The target is a DUF1488 domain-containing protein from Caballeronia.

Target sequence: MDTLSVTEIVLATDGAAVEFPIFVGGREVRCLLTRDALEQFFWLPPDASEARVRKAFADGRNRIFALAVRRAMRAKTDSLKLTASDFER

Starting binder sequence: SSEEEEEEREAEEFMKDVRRSFHRLFEKAVRKKLSDEEIRRLKEELLDIVESVAEEFPPENRERIKRNTERASDLFEKRIREYREKEEQ

Here is the predicted structure of the unmutated complex.
Amino acid sequence: MDTLSVTEIVLATDGAAVEFPIFVGGREVRCLLTRDALEQFFWLPPDASEARVRKAFADGRNRIFALAVRRAMRAKTDSLKLTASDFER
Amino acid sequence: SSEEEEEEREAEEFMKDVRRSFHRLFEKAVRKKLSDEEIRRLKEELLDIVESVAEEFPPENRERIKRNTERASDLFEKRIREYREKEEQ
């Protein structure tokens, strides 16, 4: 589904990030959100379970997607990494 | 300024993405024979994301995005209504 709506997230095998796609200008952009960002800005506890990670992402979904979309429009790339600094503004 | 020009270009790109997203939601609704409740839920999710992204733009661009979104939503509702009427015939 290439809409602005909800997509499946994938947890990185090392637990350091969450991967999700977005669509901007008709292209797919693969986004990586660091675990540190979730911990600092989305209330993820240290050593949290996969279920808790999914919940933290879901609770922050609109803010995460909004920043991802804006970064993707400016960078015009097919991949992005969102870190804690992106949420400090 | 060049920053203002970039913001306007980005807003136009986003407004196109919004229109595309409503078209694709309509296509999904028809192809998957979604219920009215499923359509309403997906439309609300789309509107929530659009509103969140719009907040990352300057106020004048937010208003343009809002009007564009309203027109796209109205067209979507019209197409859903026409589709439902055709099914009943």

All structures and binding effects described here are predicted by computation, and none has been measured in the laboratory.

The first variant combines E7D and I49N, and the calculation favors it over the starting binder. In the binder's second helix, I49 lies against target L4, R61 and F65. N49 keeps the contacts with L4 and F65 and adds hydrogen bonds to R61 and the L4 backbone. An amide can satisfy polar groups that isoleucine only covers, which may explain the gain. In the first helix, E7 forms salt bridges with target R70 and R74, while the shorter D7 keeps only the one to R70 and binder E6 takes up R74. Neither mutation is tested alone, so the credit cannot be divided. Both are carried forward in the parent sequence, the best design so far and the basis for the next variant.

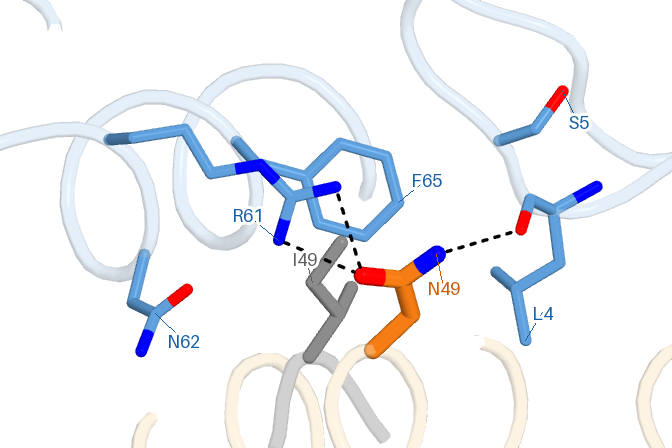
I49N is shown with target L4, R61 and F65, with the old side chain in gray, the new one in orange and target residues in blue. Throughout, dashed lines are the polar contacts of just the one model drawn; a bond that most other predictions lack is treated as absent in the text.

D17R, in the first helix, is strongly disfavored by the calculation. The parent's D17 makes a hydrogen bond to the backbone of target G25, in a loop. With arginine here, the binder cannot be placed reliably on the target, so there are no new contacts to interpret. The long, positive side chain may simply be a poor fit beside this loop. D17 stays for now.

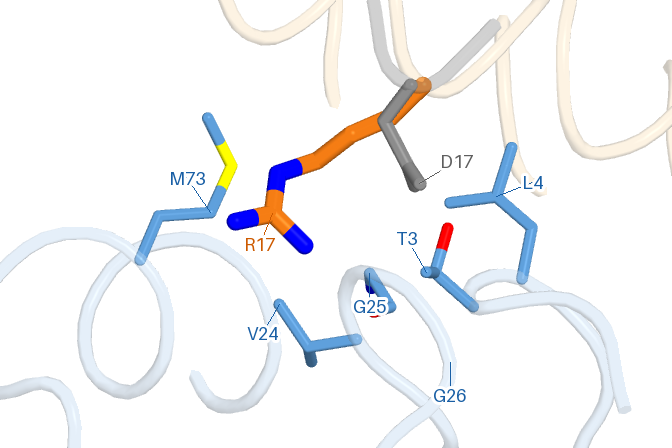
Binder mutation D17R is shown near target V24, G25, G26 and M73.

The calculation favors S52A, in the second helix. Serine and alanine both rest against target N62, and the only other difference is the loss of a salt bridge between binder K28 and target D2. These contacts do not explain the gain. Alanine generally suits a helix better than serine, so it may steady this segment while giving up a hydroxyl that makes no evident bond to the target. A52 joins the parent sequence.

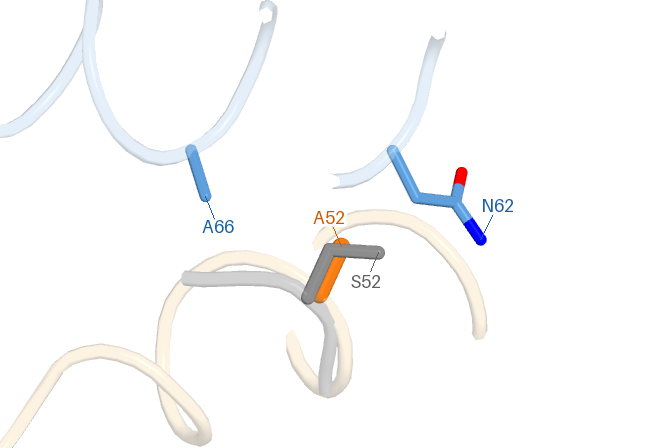
Binder mutation S52A is shown with target N62 and A66.

K28E reverses a charge in the first helix and is disfavored. The lysine only grazes target D2, and the glutamate has an equally faint contact with M1. Charges act at a distance, however, and an acid near D2 plausibly replaces a weak attraction with repulsion. The parent sequence keeps K28.

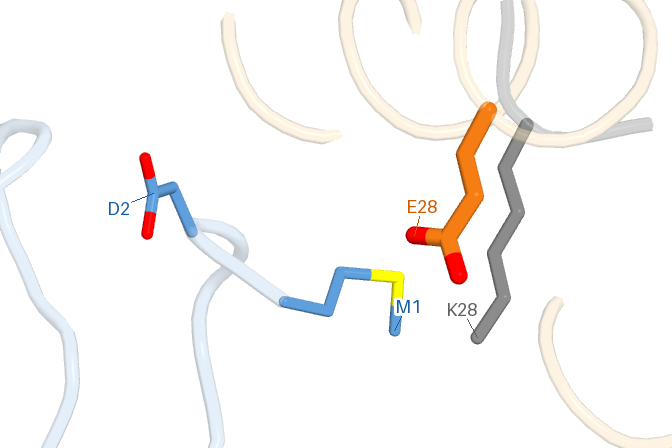
Binder mutation K28E is shown beside target M1 and D2.

Pairing V50I with E56S, both in the second helix, makes little difference to the calculation. Binder position 50 just brushes target L4 with either side chain. E56 lies against target A66 and forms a backbone hydrogen bond with R70. S56 gives up the A66 contact, keeps the backbone bond and adds another hydrogen bond to R70. This looks like an even trade, although opposing effects of the two mutations could also cancel. Neither is adopted from this variant.

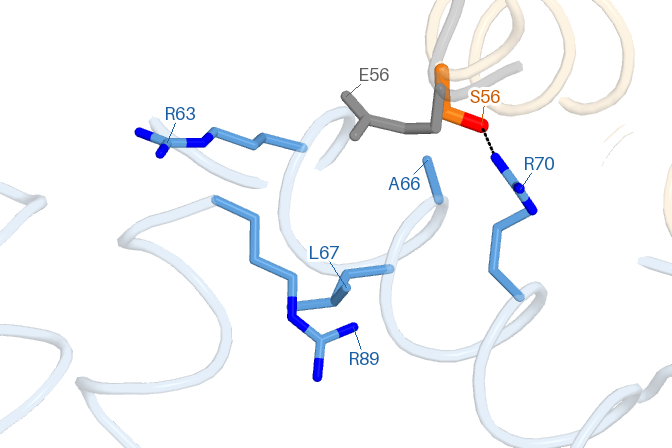
Binder mutation E56S is shown among target R63, A66, L67, R70 and R89.

With V53T alone, the variant is strongly disfavored. V53, in the second helix, nestles against F65, A66 and V69, a nonpolar patch on a target helix. The threonine variant yields no trustworthy model of the complex. Threonine has nearly the shape of valine but carries a hydroxyl in place of a methyl group, so the likely cost is burying a polar group where it has no partner. V53 is retained.

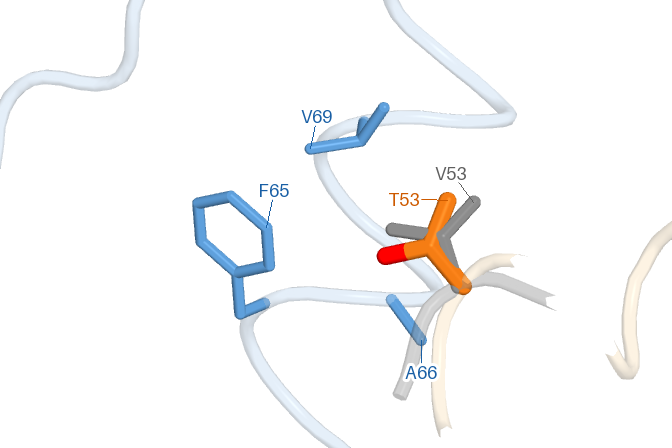
Binder mutation V53T is shown with target F65, A66 and V69.

The next variant carries E56A and F57M, and it is disfavored by the calculation. A56 loses the backbone hydrogen bond to target R70 and hardly reaches A66. In the loop after the second helix, F57 lies against R70, whereas M57 only skims it. The binder also settles into a different orientation. A looser hold around R70 is a reasonable explanation, but it cannot be assigned to either mutation, and both are dropped.

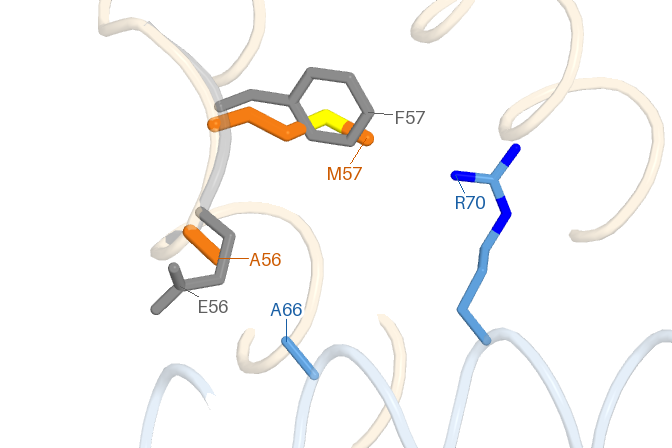
E56A and F57M are shown near target A66 and R70, with the parent binder superimposed on the variant's pose.

L46R together with E56W is strongly disfavored, even though both new side chains add contacts. In the second helix, L46 rests on target L4, and R46 keeps that contact while forming a salt bridge with D2. W56 retains the backbone bond to R70 and spreads across target A66, L67, R70 and R89. Meanwhile, binder N49 loses its side-chain packing with L4 and its hydrogen bond to R61. The larger residues may shift the helix enough to spoil the fit around N49, and a broader interface need not be a better one. The parent sequence stands.

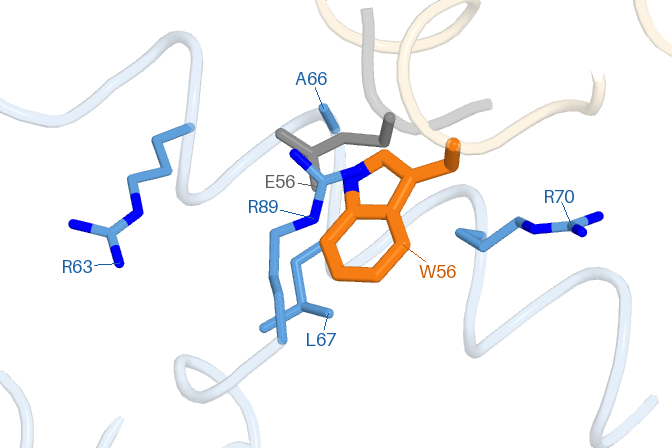
Binder mutation E56W is shown among target A66, L67, R70 and R89.

The calculation also strongly disfavors V53I combined with F57D. In the parent, V53 covers target F65, A66 and V69, and F57 leans on R70. The variant has no dependable binding arrangement. Isoleucine may crowd the patch, or aspartate may be a poor substitute for a ring lying along the arginine, despite its complementary charge. The pair cannot distinguish these possibilities, and neither mutation is kept.

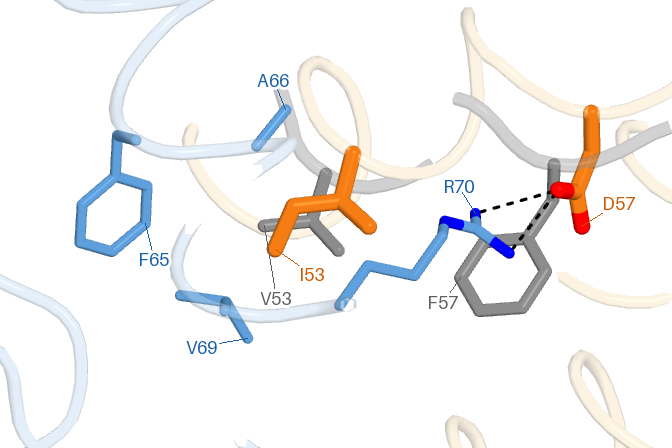
Binder mutations V53I and F57D are shown with target F65, A66, V69 and R70.

S21N and L46I change one residue in each helix, and the result is strongly disfavored. S21 is in marginal contact with target T3 and L4, while N21 presses against L4 and hydrogen bonds to its backbone. At position 46, leucine sits firmly against that same L4, but isoleucine scarcely meets it. The lost nonpolar contact may outweigh the new bond, and both replacements are also less suited to a helix than the originals. S21 and L46 remain.

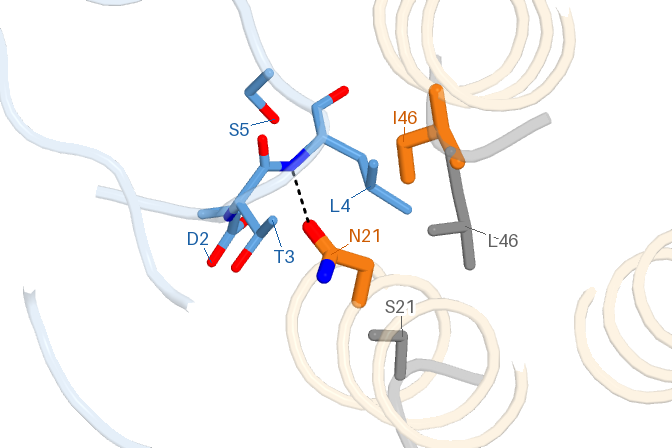
Binder mutations S21N and L46I are shown along target D2, T3, L4 and S5.

A variant with E10D and A52Q is strongly disfavored as well. In the parent's first helix, E10 forms salt bridges with target R70 and R74, and in the second, A52 sits against N62. The variant's position on the target is too uncertain for contacts to be read. A shorter acid could weaken the salt bridges, or glutamine could be too large for the space beside N62. Both mutations are discarded.

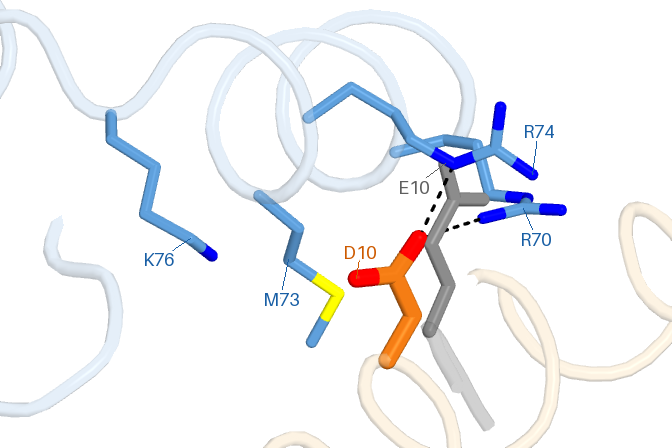
Binder mutation E10D is shown near target R70, M73, R74 and K76.

The first-helix pair H23D and R24L is disfavored. Binder position 23 has no persistent contact with the target before or after. Binder R24 lightly touches target D2, T3 and G26, and leucine loses even those contacts. N49 also loses its hydrogen bond to the L4 backbone. As with K28E, the binder becomes more negative near target D2, which may contribute, although an effect on the helix itself is possible. The parent sequence is unchanged.

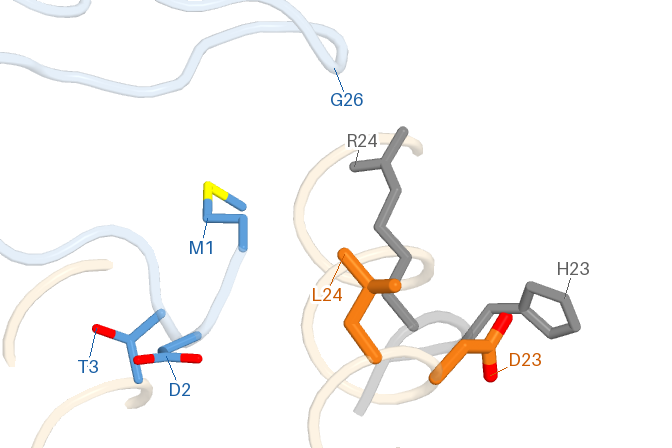
Binder mutations R24L and H23D are shown near target M1, D2, T3 and G26.

On its own, E56K is strongly disfavored by the calculation. The parent's glutamate contacts target A66 and makes a backbone hydrogen bond with R70, while the lysine variant gives no convincing docked structure. This part of the target is rich in arginine, so repulsion of the added positive charge is a likely cause. Lysine is not carried forward.

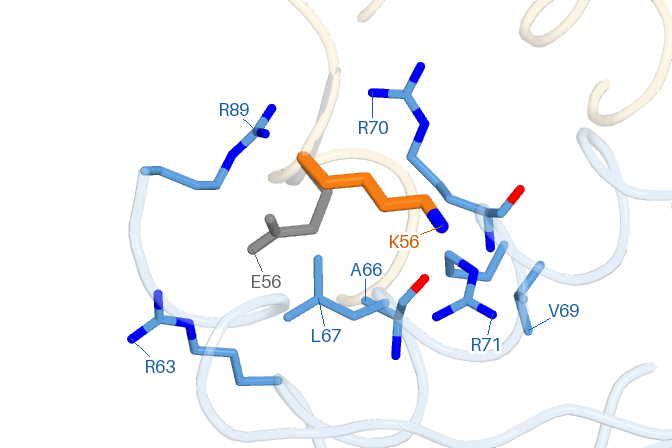
E56K is shown near target R63, R70, R71 and R89, with the variant superimposed on the parent's pose.

F57L is about neutral in the calculation. Leucine lies against target R70 just as phenylalanine does. Elsewhere, binder D7 loses its salt bridge with R70, E10 moves against R70, and binder R24 gains a salt bridge with D2. Position 57 therefore seems to need nonpolar bulk more than an aromatic ring. With no clear gain, F57 stays.

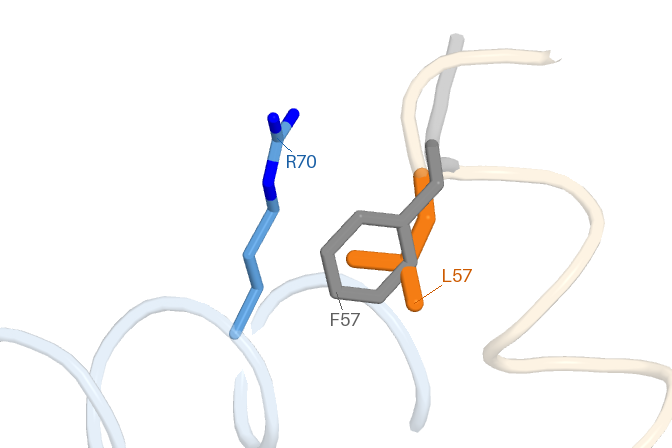
Binder mutation F57L is shown beside target R70.

Combining E10D with F14L, both in the first helix, leaves the prediction essentially unchanged. D10 keeps the salt bridges to target R70 and R74 and also rests against R70. F14 touches target L4 and M73, whereas the smaller L14 reaches only M73, which binder E13 now contacts too. Since aspartate is tolerated at position 10 here, A52Q becomes the likelier cause of the earlier loss with E10D and A52Q. The parent sequence keeps E10 and F14.

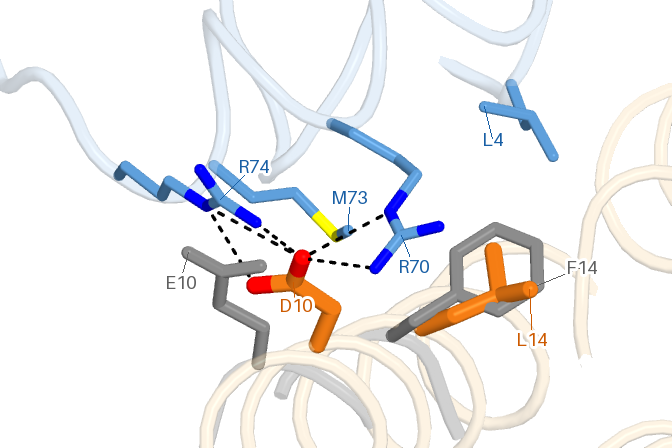
Binder mutations E10D and F14L are shown with target L4, R70, M73 and R74.

R24E with V50A is strongly disfavored. Binder R24 grazes target D2, T3 and G26, and E24 grazes M1 and D2. Position 50 remains at the fringe of target L4. Such small contact changes do not account for so large a loss. An acid beside D2 would fit the charge pattern seen earlier, but trimming V50 could also weaken the binder's own core. Neither mutation is adopted.

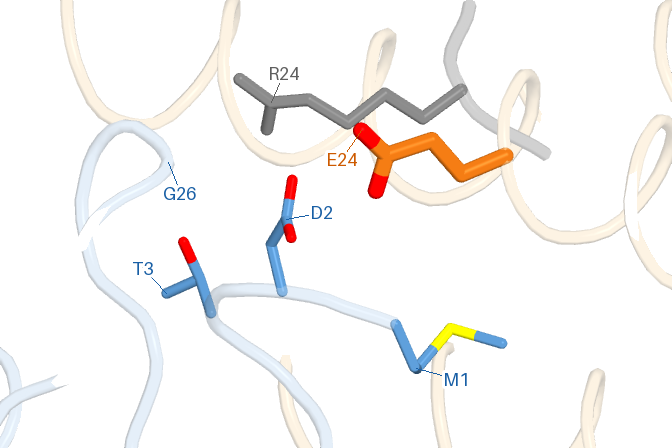
Binder mutation R24E is shown near target M1, D2, T3 and G26.

The calculation favors D17V together with E56S. V17 exchanges the aspartate's hydrogen bond to the G25 backbone for nonpolar contacts with target V24 and M73. S56 again keeps the backbone bond to R70 and adds another hydrogen bond to it. Nearby in the first helix, binder E13 gains contact with M73, R20 meets G25, and S21 hydrogen bonds to the T3 backbone. Because E56S was neutral alongside V50I, a compact nonpolar residue at position 17 is the likelier source of the gain, though D17V is never tested alone. Both mutations enter the parent sequence.

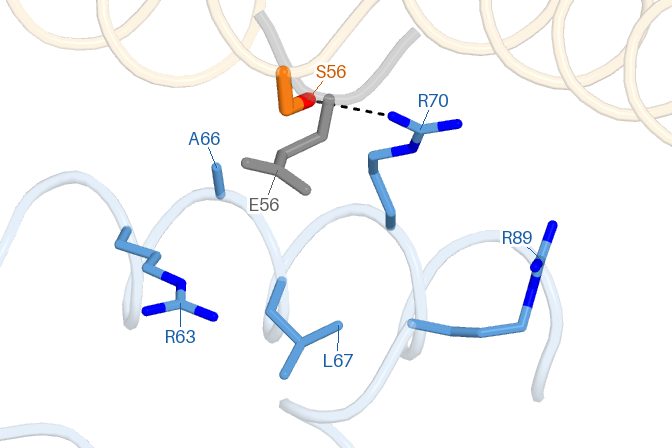
Binder mutation E56S is shown with target A66, R70 and neighboring residues.

The best design overall carries E7D, D17V, I49N, S52A and E56S. The calculation strongly favors it over the starting binder and models its interface with confidence.

Final binder sequence: SSEEEEDEREAEEFMKVVRRSFHRLFEKAVRKKLSDEEIRRLKEELLDNVEAVAESFPPENRERIKRNTERASDLFEKRIREYREKEEQ

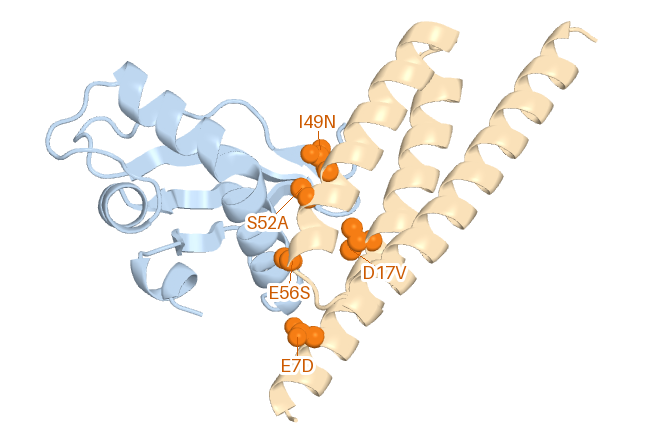
The final complex is shown with the target in pale blue, the binder in pale orange and side chains that differ from the start as orange spheres.

For this target, the predictions favor two helices with a closely fitted nonpolar center. Binder V53 covers target F65, A66 and V69, F14 and V17 together meet L4, V24, V69 and M73, and L46 rests on L4. Position 49 suits an amide that can bond to R61 and the L4 backbone, and position 52 suits a small alanine beside N62. Around target R70 and R74, the favored arrangement has acids at binder positions 7 and 10, serine or glutamate at 56, and phenylalanine or leucine at 57. Near target D2, the predictions favor keeping binder R24 and K28 positive.

The clearest changes to avoid, each tested alone, are threonine at 53, arginine at 17, lysine at 56 and glutamate at 28. Paired mutations also suggest caution with larger residues at 52 and 56, an acid at 24 or 57, and replacements for L46. Added contacts do not reliably improve predicted binding, particularly when they come at the expense of those around target L4.